# Fitting a nanobody to zebrafish wdr83

The site considered here on zebrafish WD repeat domain-containing protein 83 (wdr83) poses a mixed chemical problem. Acidic, basic and nonpolar side chains lie close together, mostly on loops, and a binder must cover them without stranding polar groups away from water. All structures and binding effects below are computed, and experiments might disagree.

Target: MAFPQPRPQAPQLPQHLWRTVDCQQGAVRAVRFNADGNYLLTCGSDKSLKLWSVSRGTLLKTYSGHGYEVLDADGSYDNSQLCSCSSDKTVILWDVASGQVTRKLRGHAGKVNCVQFNEEATVMLSGSIDGTVRCWDTRSRRMEPIQILDESQDGISSLKVSEHELLTGSVDGRVRRYDLRMGQLQVDYIGSPITCVCFSRDGQCTLSSSLDSTVRLLDKSTGEMLGEYSGHVNKGYKLDCCLTDKDTHVLSCSEDGHVYYWDLVEGSLTLKLPVGKAVVQSLSFHPTEPRLLTSMEGRVQVWGAEPEDAAENES

Starting nanobody: QVQLVETGGGLVQPGGSLRLSCTASGFTFSTYWMNWVRQAPGKGLEWLSGISSSGGSTSYADSVKGRFTISRDNAKNTLYLQMNSLQPDDTAVYFCARTEWFGDSYEGYFDYWGQGTQVTVSS

Backbone model:
């Protein structure tokens, strides 16, 4: 048995295919890591939500209850609850272990594009084509939202929660940041329909993707544009973007079947990862490791920074 | 460093009861599914029971259903197995094991194990 050799410090980008999962859910509209990165969620056009083991690629549970396509989902920090949203205009809160619907929340006037727990899982936030963000108390038996945010002039495509801030992206071409404790609102005008928003890992920047096939990095406090990333194709789909686990690179899905990586600071294209020959609709980056999930049609793929054989063989 | 330490094993007569404990450290216990697995002398591993991270869902192998009860106390980072109506073929080393959540149908894959505690049932 040979002892492992020290590895070079690069590469740290997930570009090696570890696993392909055929989800059998029709099109997978969204793929999401859970909070610790050990599980993944798949949102199916067949109306199902599925939970899978990342490391084994095996199905753990199927959640049935939505009346139409599942568009987004999130897991609570303690892995006890899931939330999901759908074209059926509802948000569902699930008990992970039993698979039972805990709450089915109505009120949105159109399909619900995005959903997330806050850090403590005391609130779910949902964004809809109806232009509203709704906040739902996870512990209350009340079926009404505790708050409705209706500043947007067109549909909500994406939202993310970090501490006491809510970041939203709208079809009206604006990224909005709400301070939920102070009730303050900051608006950054992008000018094209927003498809995805997220915070940088250090919390100092916001990232947005839009239908002008451009991803933009803004300074959170000033609104100054720090970076602009293009070359991919995003013209008609709600595609995901993100930052790597160490905030070194910007990623975007693309309609041309690739995931694009740009150096955050220099803005140069680092990698054009071939996923397949169809739209790469969703991606999710591991919270702490260089590991990536992609969805293309009905398949989810798991990507790592080194070939799986080489990494395991040396251990 | 992940550690799982089983206690509560021993010698018991047929029909007797034992309660096993597994104390966890080195990871966030409340975010993982936990399991009990046993290995009888000269036999392979047998999965017995699993419990969700919150404790809201449990599952049992047919061989122990109705006799064994899994539970957890997340505030104490402790997993329990209450074993009733013990019989000689329950004699084994009992392990607690951590896994990625994937239900009751998987054999033999757990990412961390305890050292085990011996349960002996003899007449």
């Amino acid at each position: 048995m040979a002892f492992p050799q020290p590895r070079p410090q690069a590469p740290q980008l997930p570009q090696h295919l570890w696993r392909t999962v055929d989800c059998q859910q029709g099109a997978v509209r969204a793929v999401r890591f859970n909070a610790d990165g050990n599980y993944l969620l798949t949102c199916g056009s067949d109306k199902s939500l599925k939970l899978w083991s990342v490391s084994r690629g095996t199905l753990l549970k199927t959640y049935s209850g939505h009346g139409y396509e599942v568009l987004d989902a999130d897991g609570s920090y303690d892995n006890s609850q899931l939330c999901s949203c759908s074209s059926d205009k509802t948000v569902i809160l699930w008990d992970v272990a039993s698979g039972q619907v805990t709450r089915k929340l109505r009120g949105h006037a159109g399909k619900v594009n995005c959903v997330q727990f806050n850090e403590e899982a005391t609130v779910m936030l949902s964004g809809s084509i109806d232009g509203t963000v709704r906040c739902w108390d996870t512990r209350s038996r009340r079926m009404e939202p505790i708050q409705i945010l209706d500043e947007s002039q067109d549909g909500i495509s994406s939202l993310k929660v970090s501490e006491h801030e809510l970041l939203t992206g709208s079809v009206d071409g604006r990224v909005r940041r709400y301070d939920l404790r102070m009730g303050q609102l900051q608006v950054d005008y992008i000018g094209s329909p927003i498809t995805c928003v997220c915070f940088s890992r250090d919390g100092q920047c916001t990232l947005s993707s839009s239908l002008d096939s451009t991803v933009r990095l803004l300074d959170k406090s000033t609104g100054e544009m720090l970076g602009e990333y293009s070359g991919h194709v995003n013209k008609g789909y709600k595609l995901d973007c993100c930052l790597t686990d160490k905030d070194t690179h910007v990623l975007s899905c693309s309609e041309d079947g690739h995931v694009y990586y740009w150096d955050l600071v220099e803005g140069s294209l680092t990698l054009k990862l071939p996923v397949g020959k169809a739209v790469v609709q969703s991606l999710s980056f591991h919270p702490t490791e260089p590991r990536l999930l992609t969805s293309m049609e009905g398949r989810v793929q798991v990507w790592g920074a080194e070939p799986e054989d080489a990494a395991e063989n040396e251990s | 460093q992940v550690q799982l330490v089983e206690t509560g094993g021993g010698l018991v007569q047929p029909g007797g009861s034992l309660r096993l404990s597994c104390t966890a450290s080195g990871f966030t216990f409340s975010t993982y599914w936990m399991n009990w697995v046993r290995q009888a002398p000269g036999k392979g591993l047998e999965w017995l029971s699993g419990i969700s991270s919150s404790g809201g869902s449990t599952s049992y192998a047919d061989s122990v259903k109705g006799r064994f009860t899994i539970s957890r106390d997340n505030a104490k980072n402790t997993l329990y197995l209450q074993m009733n109506s013990l019989q000689p073929d329950d004699t084994a080393v009992y392990f607690c094991a951590r896994t990625e959540w994937f239900g009751d149908s998987y054999e033999g894959y757990f990412d961390y194990w305890g050292q085990g505690t011996q349960v002996t049932v003899s007449s």

Numbering is sequential along each chain rather than by an antibody scheme. Substitutions are always in the binder, and each variant is compared with the baseline, the best design so far.

## 1. G56S and S57Y

The starting nanobody has no reliable pose, so its CDR2 residues G56 and S57 have no assignable partners. What do G56S and S57Y do?

Prediction: The pair is expected to be very helpful and becomes the baseline. S56 hydrogen-bonds to target D154 and rests against D154 and D172, while Y57 meets target P193. Either residue, or both, may anchor the loop.

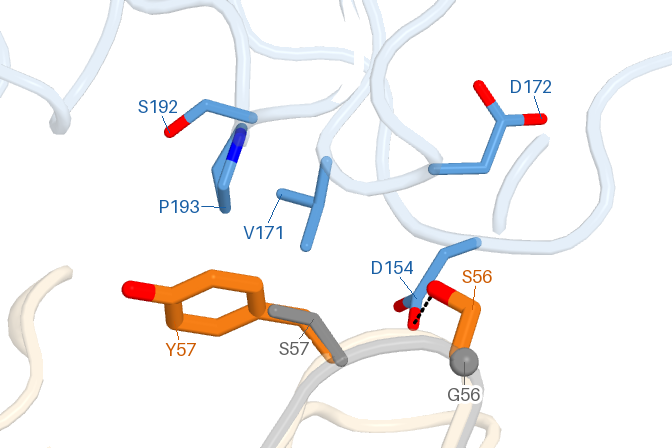
G56S and S57Y are overlaid near target D154, D172 and P193, with old side chains gray, new ones orange and target residues blue. Throughout, dashed lines are the polar contacts of just the one model drawn; the description keeps to bonds found in a majority of the models.

## 2. F102E

In CDR3, F102 nestles among target S157, V171, T195, L211, Y237 and K238. How does F102E fare?

Prediction: It is predicted to be harmful and is dropped. No dependable pose remains, probably because a carboxylate cannot replace an aromatic ring in this partly nonpolar patch.

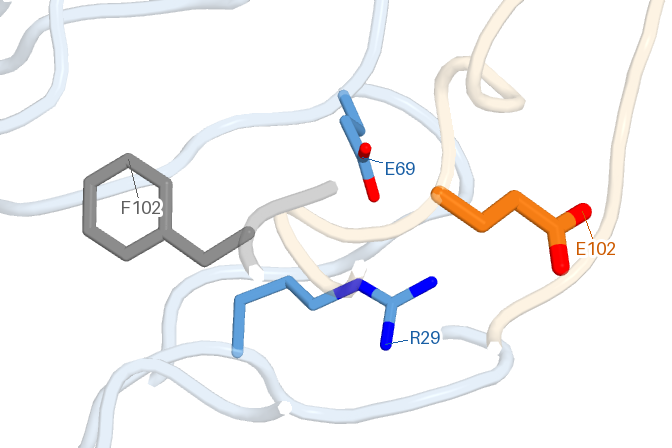
F102E appears with target R29 and E69, the old binder laid onto the new pose.

## 3. E100P, D104E and S105L

In CDR3, the E100 backbone hydrogen-bonds to target K111, D104 grazes target K235, and S105 has no steady partner. What follows from E100P, D104E and S105L?

Prediction: The model rates the set very harmful and cannot place the binder reliably, so the baseline stays. Proline may distort the loop, but its effect is not isolated.

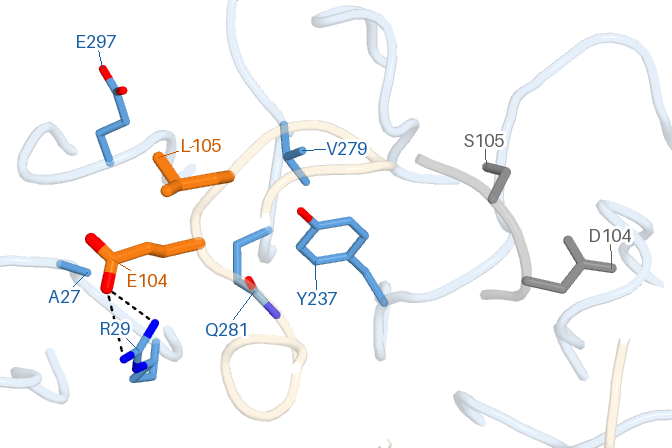
D104E and S105L are overlaid near target R29, Y237 and Q281.

## 4. S54G

S54 in CDR2 hydrogen-bonds to the target's Q153 backbone and, through both side chain and backbone, to target D154. What does S54G do?

Prediction: This substitution is predicted to be very helpful and is kept. G54 retains the backbone bond to target D154, and binder S53 and the G55 backbone now bond to it too. Binder D104 gains a salt bridge with target R29. Glycine plausibly lets the turn wrap more closely around the aspartate.

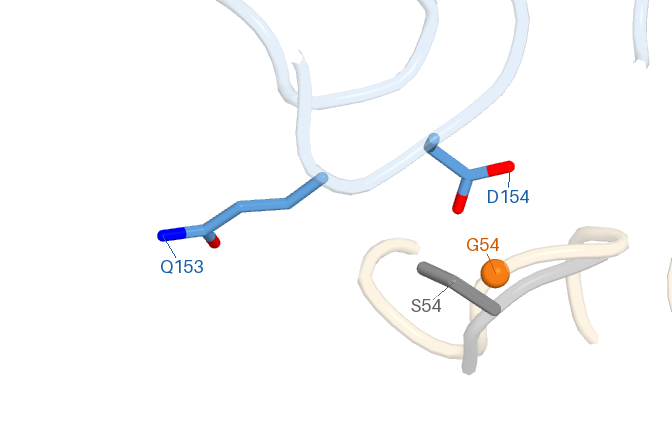
S54G is shown beside target Q153 and D154.

## 5. G103W and S105L

G103 in CDR3 brushes target R29, Y237 and Q281, while S105 makes no lasting contact. How do G103W and S105L fare?

Prediction: Together they are computed to be harmful, and neither is kept. W103 lies against target Y237 and forms a backbone hydrogen bond with target G236, while L105 finds no partner. Binder E100 and W101 gain contacts, but D104 loses its salt bridge. These mixed changes do not clearly explain the decline.

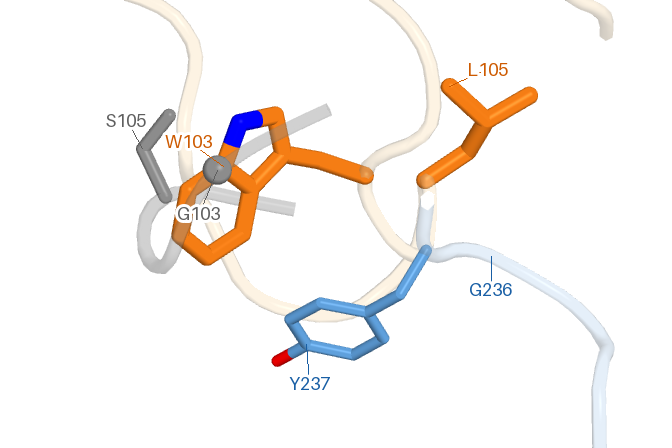
G103W and S105L are overlaid with target G236 and Y237 in view.

## 6. G54N and S56R

G54 and S56 both hydrogen-bond to target D154, and S56 also touches target D172. What happens with G54N and S56R?

Prediction: A very harmful effect is predicted, and the baseline stands. No trustworthy pose emerges. Although arginine complements acids in charge, larger side chains may disrupt this turn, or the turn may depend on glycine's flexibility.

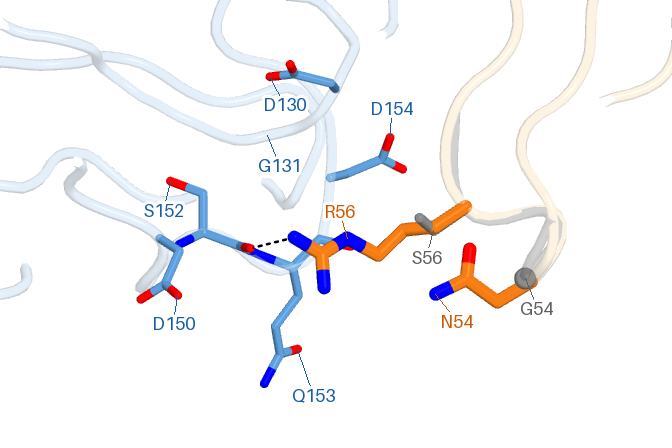
G54N and S56R are overlaid near target D130, Q153 and D154.

## 7. G103W

G103 only skims target R29, Y237 and Q281. What does G103W do alone?

Prediction: It is predicted to be harmless but brings no gain, so it is not adopted. W103 contacts target L211, K235 and G236. Binder E100 gains a salt bridge with target K111, while D104 trades target R29 for Y237. This suggests that variant 5 suffers from S105L or from the combination.

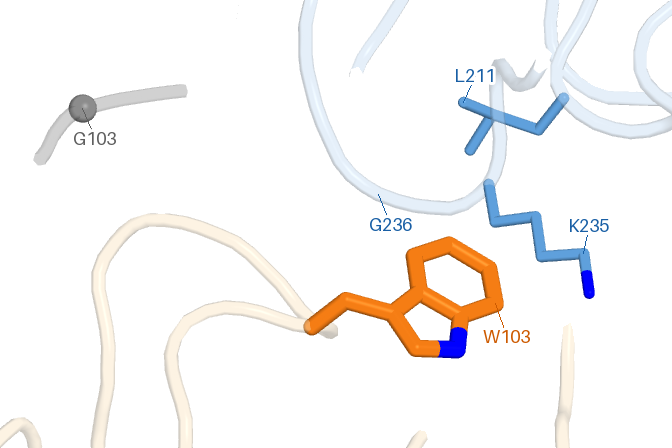
G103W is overlaid beside target L211, K235 and G236.

## 8. F102E and G103S

In this baseline, F102 rests on target T195, Y237 and K238, and G103 makes only glancing contacts. What comes of F102E with G103S?

Prediction: The pair comes out as harmless in the model, about level with the baseline, which stays. The pose shifts, putting E102 against target Y68 and near the like charge of target E69. The S103 backbone bonds to target K111, and binder W101 and D104 find new partners. These contacts may offset the loss of the ring.

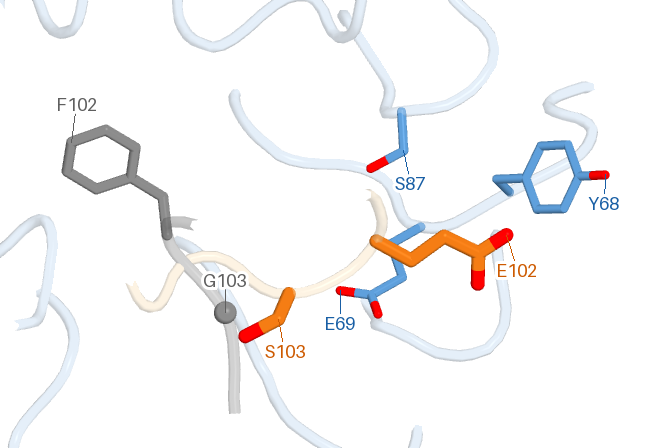
F102E and G103S are overlaid near target Y68, E69 and S87.

## 9. S56T, W101D and D104E

S56 contacts target D154 and D172. W101 in CDR3 touches target L211 and bonds through its backbone to target K111, and D104 pairs with target R29. What do S56T, W101D and D104E do?

Prediction: The trio is predicted to be helpful and forms the new baseline. T56 keeps serine's contacts and adds target Q153. D101 makes a salt bridge with target K111, hydrogen-bonds to target N113 and touches target I129. Binder E100 also pairs with that lysine, while E104 gives up its salt bridge and merely grazes target Y237. Better charge matching around the lysine is a plausible cause, though no substitution is tested alone.

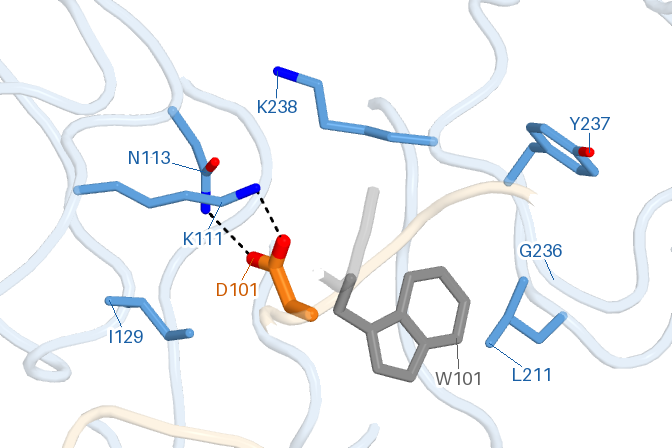
W101D is shown with target K111, N113, I129 and L211.

## 10. S30R and G103W

S30 in CDR1 has no steady partner, and G103 now shares a backbone hydrogen bond with target G236. How do S30R and G103W fare?

Prediction: Modelled binding hardly moves, so the pair is harmless but not retained. R30 brushes target A109 and D130. W103 lies along target G236, Y237 and K238, bonding to the Y237 backbone. Losses elsewhere, including the binder's E100 salt bridge and D101 hydrogen bond, may cancel these gains.

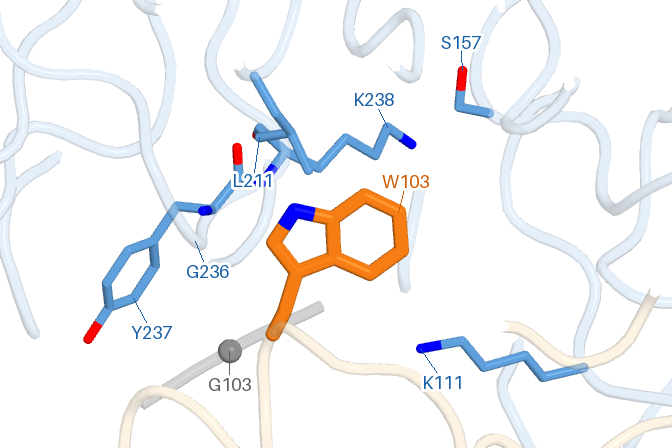
G103W is shown with target G236, Y237 and K238.

## 11. S30R

S30 makes no lasting contact with the target. What does S30R do by itself?

Prediction: It is expected to be harmless, with no advantage, and the baseline keeps serine. R30 hydrogen-bonds to the target's D130 backbone, a gain that may only repay the cost of ordering a flexible side chain.

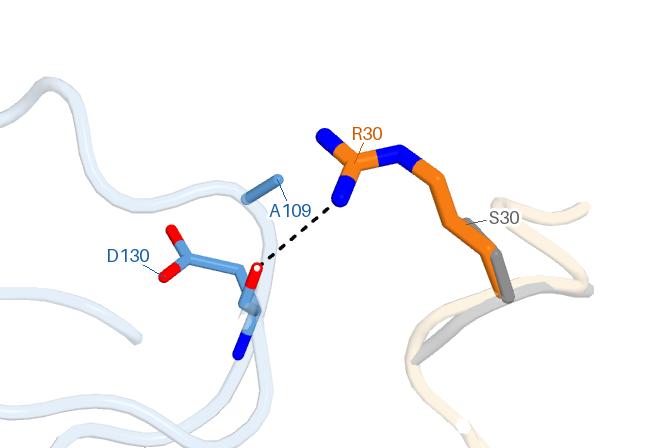
S30R appears beside target A109 and D130.

## 12. E100Y

E100 lies against target K111 and forms a salt bridge with it. What is the effect of E100Y?

Prediction: The model finds it harmless but no better, and glutamate stays. Y100 scarcely reaches the lysine, while binder Y106 gains contacts with target A27 and E297. The salt bridge seems dispensable, perhaps because binder D101 already supplies a countercharge.

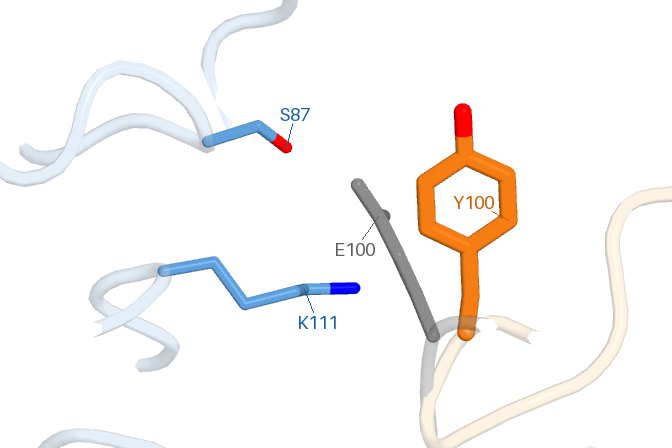
E100Y is shown near target S87 and K111.

## 13. S59Y and F102E

S59 in CDR2 has no steady partner, while F102 occupies the patch around target V171, L211 and Y237. What follows from S59Y and F102E?

Prediction: This variant is predicted to be harmful and is set aside. Y59 finds no partner. E102 engages target K111, N113 and I129, and binder E100 loses its hold on the lysine. The new glutamate seems to vacate the patch only to compete with another acid.

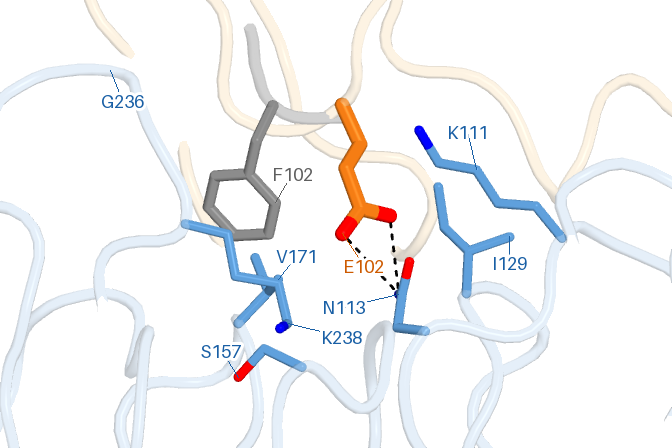
F102E is shown with target K111, N113, I129 and V171.

## 14. F102E and S105L

F102 sits in that same patch, and S105 lacks a stable contact. How does F102E fare with S105L?

Prediction: The computed effect is harmful, leaving the baseline unchanged. In a shifted pose, E102 pairs with target R29 and touches target L71, but sits near acidic target E69. L105 reaches target L211, which binder Y57 loses, and binder E104 replaces E100 at target K111. The new contacts apparently fail to repay those lost.

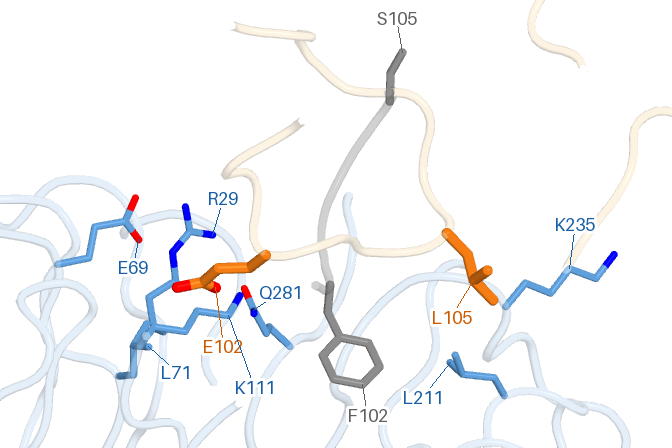
F102E and S105L are shown with target R29, E69, L71 and L211.

## What the target wants

Variant 9 is the best overall and is predicted to be far better than the start. Relative to the start, it carries S54G, G56T, S57Y, W101D and D104E.

Final nanobody: QVQLVETGGGLVQPGGSLRLSCTASGFTFSTYWMNWVRQAPGKGLEWLSGISSGGTYTSYADSVKGRFTISRDNAKNTLYLQMNSLQPDDTAVYFCARTEDFGESYEGYFDYWGQGTQVTVSS

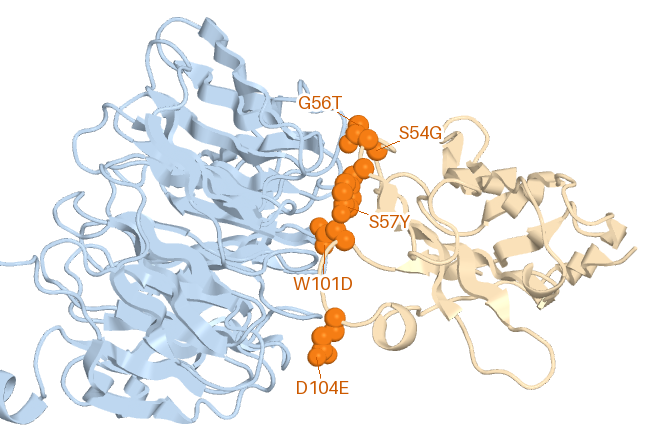
The final complex shows the target in pale blue and the binder in pale orange, with side chains that differ from the start as orange spheres.

The predictions favor a compact CDR2 turn that surrounds target D154 with hydrogen bonds from binder residues 52 to 56, with glycine at 54 and a small hydroxyl side chain at 56. Nearby, binder Y57 covers target P193 and L211. In CDR1, T31 meets target A109, G110 and D130, and W33 meets target V171.

In CDR3, they favor phenylalanine at 102 against target V171, L211 and Y237. The best design also offers target K111 and N113 an aspartate at 101, although its separate contribution is unknown. Binder positions 30, 100 and 103 tolerate the larger residues tried, without benefit.

The predictions argue against enlarging 54 and 56 together, and against glutamate at 102, which breaks even only alongside G103S in a shifted pose. Proline at 100 and leucine at 105 also warrant caution, since they appear only in combinations predicted to be harmful.